# Interface mutations in a minibinder against GL20304

A helix-borne tryptophan stood out among the phenylalanines and prolines of the site studied on GL20304, a Sophophora protein. The target sequence, possibly a single domain, was: MQTELVVLIFFCCRLSGKEASCDEQLVYKMTNIECVGNPERVKNISCNLKAVNWTRAIANMDCYLPVPLYNPVLFKRDYSNQWKPFLVDVSVNVGDVISRRSFLPYGVIMWKMLQRFTNVNHSFPISGHLFARNGYLDPSLVPPFPLGLYQVSAVIVDRNSGISEYVGTVKFYLQSMLPVKNKKRPRPKAQES

The starting minibinder had 63 residues, forming two helices joined by a loop: MTKEEEIKKLLKKHLKVQVKIYKKNLGDEPPDPDDDDSEEFKNFIKDVHAAFEIKAELNLEIQ

Here is the predicted structure of the unmutated complex.
């Protein structure tokens, strides 16, 4: 049963009371990425994170699948900045999302992220070189995590003909923060003297 | 408002949003994720984000 297990919502405005800027958009910066794979299923794993600026980091990921993925199921679990689980485990059958058999909202979001940043953007089976390029956390898609630090763990299992086999785990570490009104450089023409 | 009253209010609010998401999926085709400029897709994402916000607040209240 692939029912949605939604992480409880933390409303910035509610925590802050009537703060003046509840309409400020949260930003999400990846702060670390960890990738592990079953050596029989995934080879040549590379996961790199590079800061572009103080509010954005980009991820570049590579791996090689010697055995095709036929029916990958992704298990997503979120942890708060005190490493307490949000009370949500989400299981997403990637094939069901692609074929629109799944109504899980996180599946739709995951599909948009896959389409945008990866070559995992069409039907299974998939094998060979898989990659993600210049991935980042788009605030228009990513749900509004309360301010703080989080780990998002994605465990991938391939279910083929009733047999489940562990493929790998990707852990994303992110910081949810308010944007500082950082207008690039200070205005030089305000220099008196 | 007591802690119990606040939790009940949040549960009602969350259920309301979940019913709204559910009705869209039962009554019509789900929004096409390949047409992400459509108002239907944008509203779907907005409802998902609202449900997520309420769930996160509930998690804090019950801890």
């Amino acid at each position: 049963m692939q029912t949605e297990l939604v992480v409880l919502i933390f409303f910035c405005c509610r925590l802050s009371g009537k703060e003046a800027s509840c309409d400020e958009q949260l930003v999400y910066k990846m702060t670390n990425i960890e990738c592990v794979g079953n050596p029989e299923r995934v080879k040549n794993i590379s996961c790199n994170l590079k800061a572009v600026n103080w509010t954005r980091a980009i991820a570049n990921m590579d791996c090689y699948l010697p055995v095709p993925l036929y029916n990958p199921v992704l298990f997503k679990r979120d942890y708060s900045n005190q490493w307490k689980p949000f009370l949500v485990d989400v299981s997403v059958n990637v094939g069901d999302v692609i074929s629109r058999r799944s109504f899980l909202p996180y599946g739709v979001i995951m599909w948009k992220m896959l389409q945008r940043f990866t070559n995992v953007n069409h039907s299974f089976p998939i094998s060979g070189h898989l990659f993600a390029r210049n991935g980042y956390l788009d605030p228009s898609l990513v749900p509004p995590f309360p301010l703080g630090l989080y780990q998002v763990s994605a465990v991938i299992v391939d279910r083929n003909s009733g047999i489940s086999e562990y493929v790998g785990t990707v852990k994303f570490y992110l910081q949810s923060m308010l944007p500082v009104k950082n207008k690039k450089r200070p205005r030089p023409k305000a220099q008196e003297s | 408002m007591t802690k119990e009253e606040e939790i009940k209010k949040l549960l009602k609010k969350h259920l309301k949003v979940q019913v709204k998401i559910y009705k869209k999926n039962l009554g019509d085709e789900p929004p096409d994720p390949d047409d992400d400029d459509s108002e239907e897709f944008k509203n779907f994402i907005k409802d998902v984000h609202a449900a997520f916000e309420i769930k996160a607040e509930l998690n804090l209240e019950i801890q």

Nothing was measured: every structure was computed, and every binding outcome was inferred from those models. Each variant was made from the incumbent, the best design at that point, and compared with it. Mutations were carried forward only where stated.

## The second helix and the target's proline-rich loop

E53K+A56V+L58R was predicted to bind more weakly than the starting design. On the binder's second helix, E53 had rested against target P144 and A56 against target P146, while L58 had no steady partner. The variant could not be placed reliably on the target, and the effects of charge reversal, added bulk and a lost leucine could not be separated.

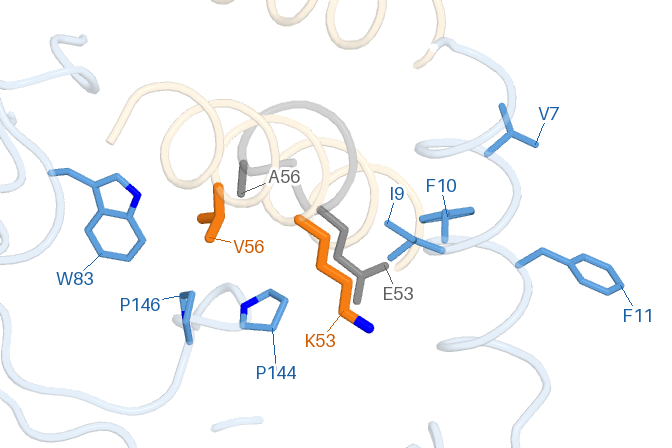
A56V and E53K near target P144 and P146, with old side chains in gray, new ones in orange and target residues in blue. These views use one predicted model apiece and draw its polar contacts as dashes; a bond that most other predictions lack is treated as absent in the text.

## The connecting loop and its flanking helices

Predicted binding was weaker for D32T+D34P+I54F. Of these binder residues, only D34 had held a steady contact, a hydrogen bond to target Q115. Proline cannot make that side-chain bond and restricts the backbone, but the variant's position was uncertain and any of the mutations could have contributed.

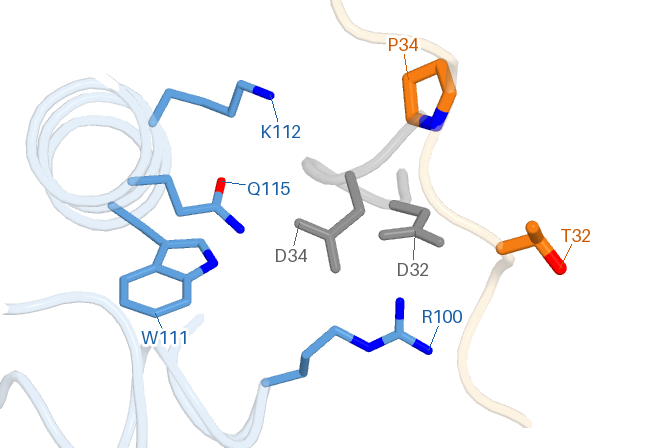
D34P and D32T laid onto the earlier design's pose, beside target R100, W111, K112 and Q115.

L11R was predicted to bind more weakly. Binder L11, on the first helix, had no consistent contact with the target, and the arginine variant found no dependable pose. The contacts did not explain the loss.

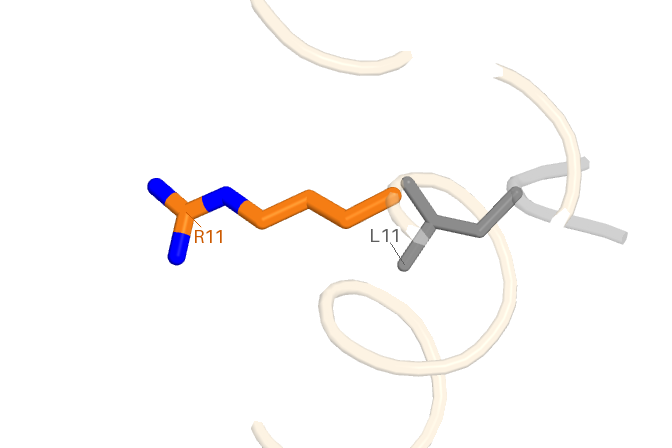
L11R, with no target residue near enough to draw.

F41Y weakened predicted binding. On the binder's second helix, F41 had lain against target V108 and K112. An added hydroxyl may have been hard to accommodate beside valine and the hydrocarbon stem of lysine, although no trustworthy arrangement emerged to confirm this.

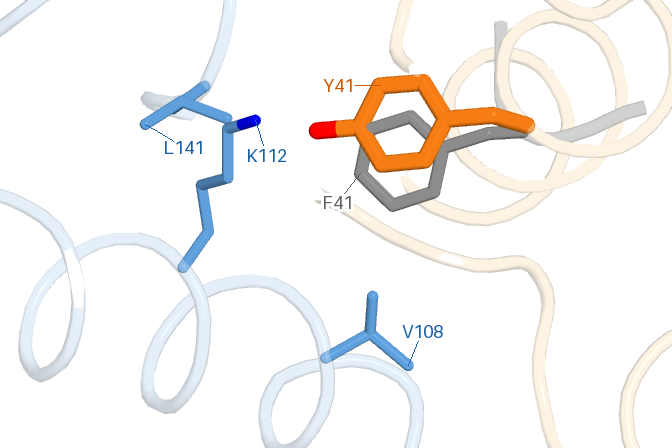
F41Y beside target V108, K112 and L141.

## The helical faces along target F103 to Y106 and F86 to V88

V48I was predicted to bind more tightly and became the incumbent. Valine at this second-helix position had touched target P105, whereas isoleucine met target Y106. The pose shifted, and binder D34 gained a salt bridge to target R100. The larger nonpolar side chain may have fitted better against the aromatic ring.

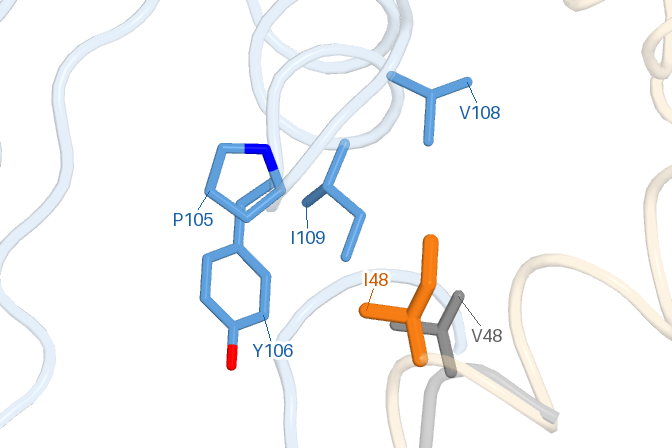
V48I among target P105, Y106, V108 and I109.

When L11R was made in this incumbent, predicted binding was far weaker. Binder L11 still lacked a steady partner, and the variant had no well-defined placement, so no particular contact accounted for the drop.

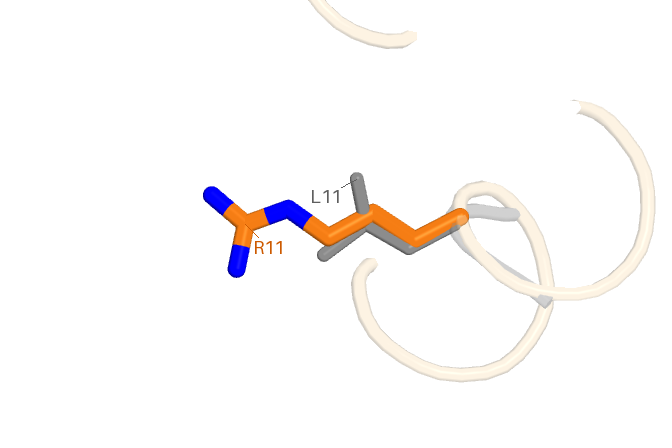
L11R laid onto the earlier design's pose, with no target residue close enough to show.

N25T was predicted to bind more weakly. On the binder's first helix, N25 had hydrogen-bonded to the backbone of target F103 and leaned on target L104. The shorter, branched threonine may have failed to reach that backbone, though its position remained unresolved.

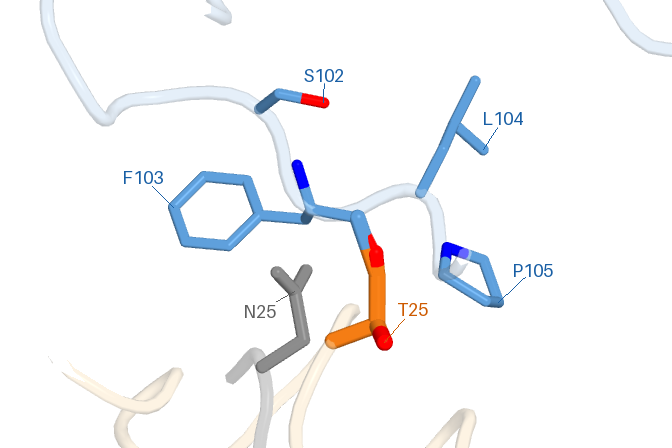
N25T beside target S102, F103, L104 and P105.

F41V+E53R+N59Y gave much weaker predicted binding. Binder F41 had covered target V108 and K112, binder E53 had grazed target R14 and P144, and binder N59 had met target F86. Losing the ring at position 41 was a plausible cost, but it was not isolated, and the complex could not be modelled reliably.

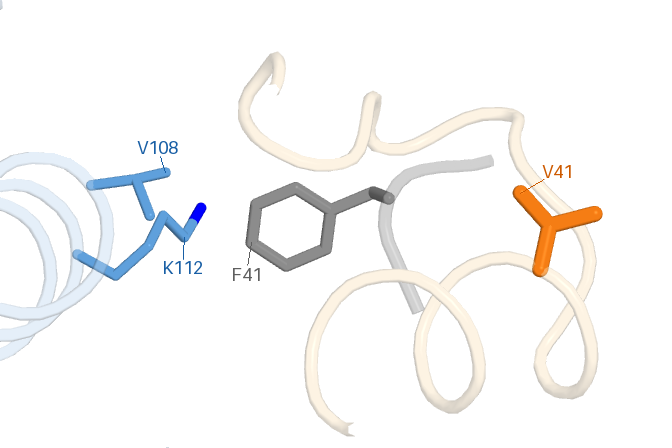
F41V laid onto the earlier design's pose, next to target V108 and K112.

With N59I alone, predicted binding was weaker. Binder N59, late in the second helix, had sat against target F86, and the variant had no convincing pose. Despite that aromatic neighbour, the shape or polarity of the amide may have mattered more than hydrophobicity.

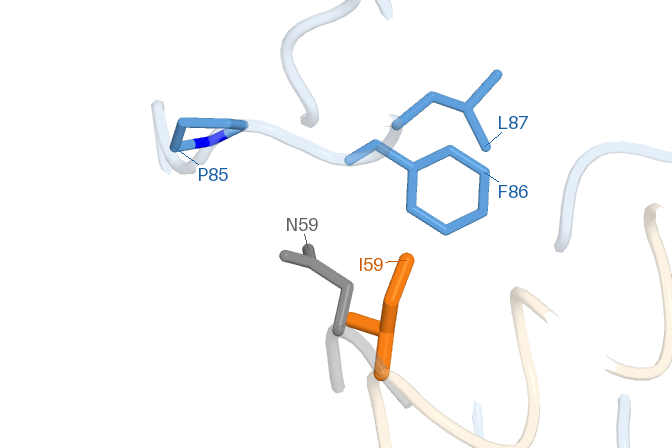
N59I beside target P85, F86 and L87.

K20E strengthened predicted binding and was carried forward. Neither side chain at this first-helix position contacted the target steadily, yet the pose moved: binder L11, L15 and V19 came to rest on target V88, P105 and F103, respectively. Binder N25 lost its hydrogen bond to target F103, and binder D34 its salt bridge to target R100. The charge reversal presumably acted indirectly.

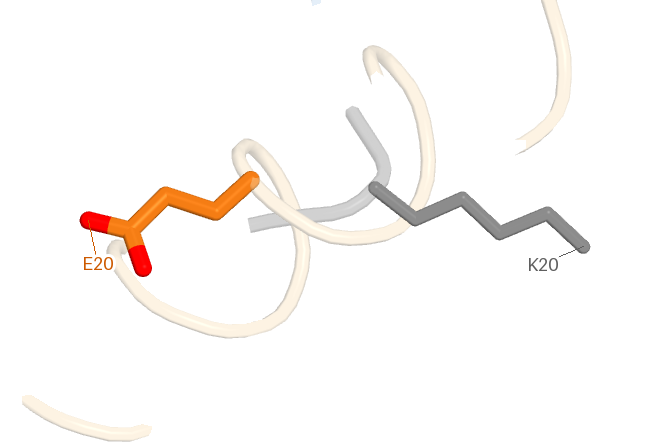
K20E, with no target residue within drawing range.

L26F+K55Q was predicted to bind more tightly, and both mutations were kept. On the first helix, phenylalanine retained leucine's contact with target F103. On the second, lysine had brushed target L87, while glutamine lightly touched target L87 and Y106. Aromatic pairing or removal of a charge beside nonpolar surface could have helped, but neither mutation was tested alone.

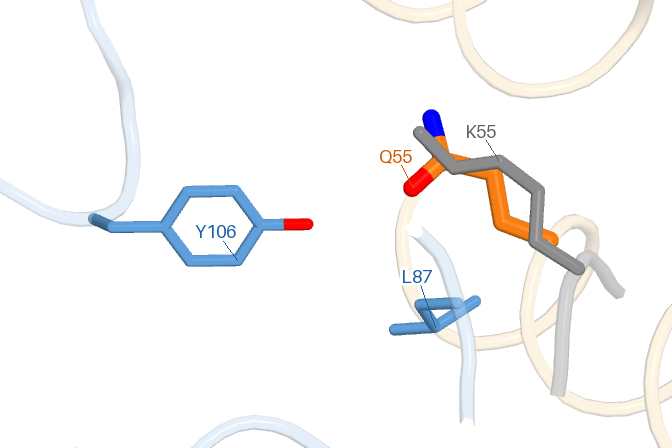
K55Q near target L87 and Y106.

L58I was predicted to bind far more weakly. Binder L58 had no persistent contact from its place on the second helix, and the variant's location was uncertain. The interface offered no explanation for so large an effect.

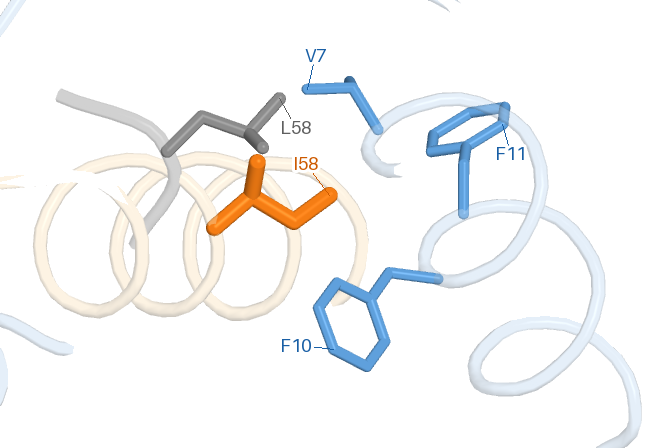
L58I with target V7, F10 and F11.

For F52Y+E57I, predicted binding was far weaker. Binder F52 had nestled among target F86, L87, Y106, P143, P144 and F145, whereas binder E57 had no steady partner. A hydroxyl in that largely nonpolar pocket was a likely liability, but the paired mutation and the lack of a reliable pose left this unproven.

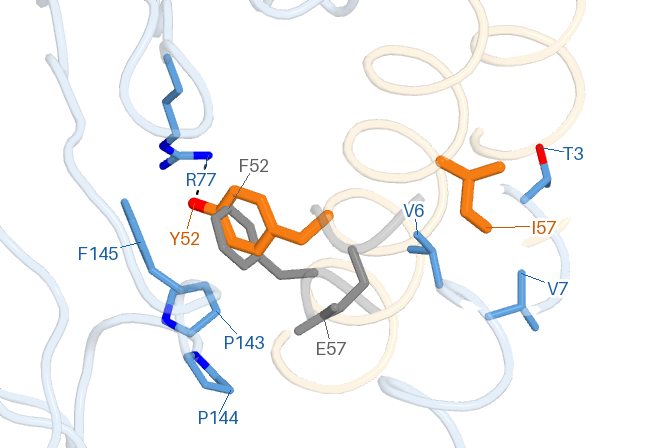
F52Y and E57I with target residues including P143, P144 and F145.

## The target segment from D78 to D89

L11R+F44M+E53K was predicted to bind more tightly and replaced the incumbent. Binder L11 had touched target L87 and V88. In a shifted pose, R11 hydrogen-bonded to the backbones of target D78 and F86, lay along target P85, L87 and D89, and formed a salt bridge with that aspartate. Binder position 44 exchanged target V108 for P105, and position 53 left target P144 for a salt bridge with target D23.

Along the first helix, binder I7 gained target P85, and binder L10 and H14 gained target L87, while binder K12, L15 and V19 lost their contacts with target V88, P105 and F103. Because L11R alone and E53K in another combination had fared poorly, any benefit from them probably depended on the surrounding sequence and pose.

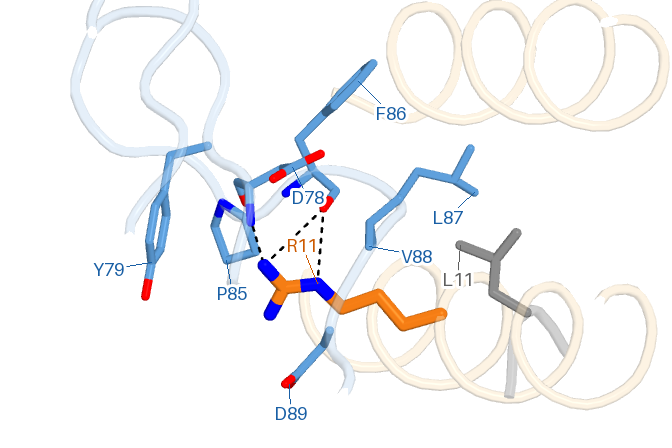
L11R among target D78, P85, F86, L87 and D89.

I7L+Q18A+N59L greatly weakened predicted binding. Binder I7 had touched target P85, binder Q18 had spanned target L104, P105 and Y106, and binder N59 had rested on target F86 while hydrogen-bonding to the backbones of target P85 and L87. Alanine lacks glutamine's reach and leucine lacks an amide, so several supports may have gone at once. No dependable pose was obtained.

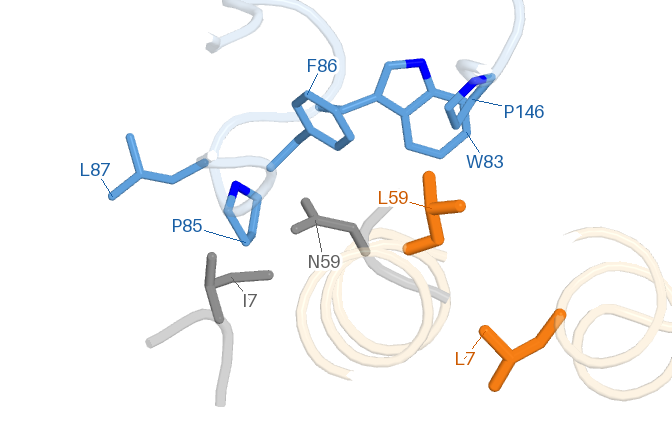
N59L and I7L near target W83, P85, F86, L87 and P146.

R11D was predicted to bind far more weakly. Aspartate touched target L87 and V88 and bonded to the latter's backbone, but lost arginine's salt bridge to target D89 and its backbone bonds to target D78 and F86. Binder I7, L10 and H14 also lost their hold on target P85 and L87. New contacts from binder M44 to target V108 and from binder N59 to the target F86 backbone did not compensate. This single mutation suggested that arginine's length and positive charge mattered in this pose.

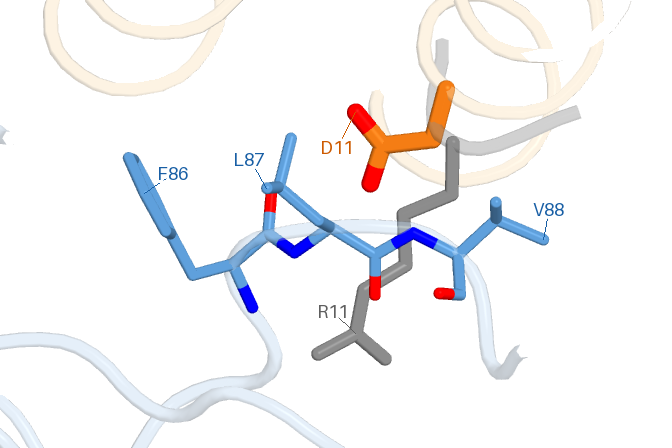
R11D with the old binder laid onto the new pose, beside target F86, L87 and V88.

## The far end of the second helix

L58I, made in this incumbent, left predicted binding about the same and was not kept. Neither side chain had a steady target partner, although binder P30 and P33 lost contact with target F103 and W111, respectively. The earlier penalty for this mutation apparently depended on its background.

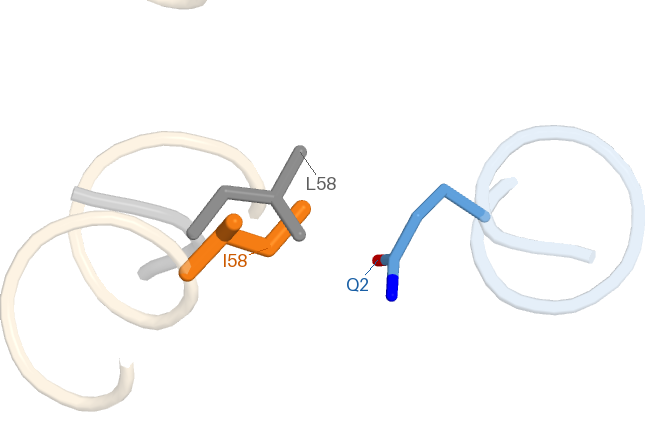
L58I near target Q2.

With E57D, predicted binding was essentially unchanged, and the incumbent stayed. Both acidic side chains only skimmed target P146, consistent with a peripheral position that tolerated shortening.

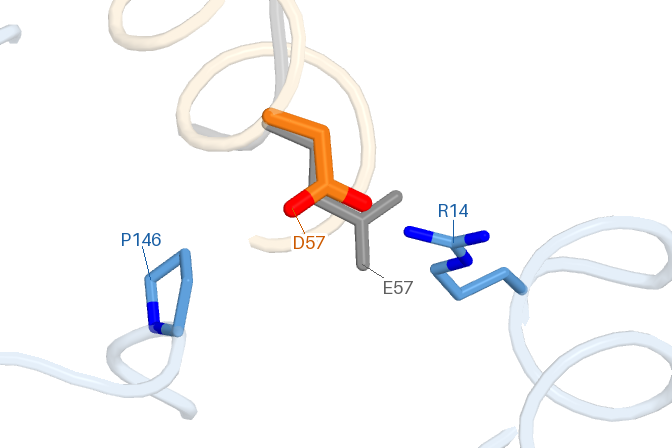
E57D near target R14 and P146.

## The interface as a whole

The best design carried L11R+K20E+L26F+F44M+V48I+E53K+K55Q. It had a confidently modelled interface and was predicted to bind far more tightly than the starting design. Its sequence was: MTKEEEIKKLRKKHLKVQVEIYKKNFGDEPPDPDDDDSEEFKNMIKDIHAAFKIQAELNLEIQ

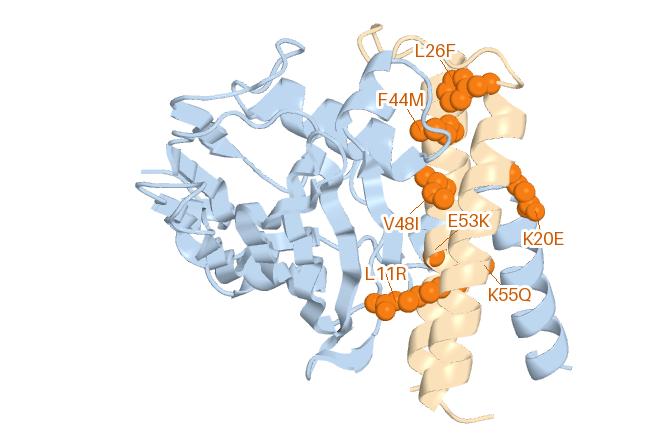
The whole final complex, with the target in pale blue, the binder in pale orange and side chains that differ from the start as orange spheres.

The predictions favored a nonpolar face on the binder's second helix: phenylalanine at 41 against target V108, K112 and L141, isoleucine at 48 against target P105 and Y106, and phenylalanine at 52 between the target's F86 to V88 and P143 to F145 segments. Polar contacts surrounded this face, with binder H49 and N59 bonding to target backbone, binder K53 pairing with target D23, and binder D34 reaching target W111. On the first helix, the final pose favored arginine at 11 beside target D89, though it succeeded only when introduced with M44 and K53. Glutamate at binder position 20 was favored without a steady contact.

The predictions argued against tyrosine at binder position 41, isoleucine at 59, aspartate at 11 and, in an earlier pose, threonine at 25. Tyrosine at 52, proline at 34 and alanine at 18 also appeared unfavorable, but were seen only alongside other mutations.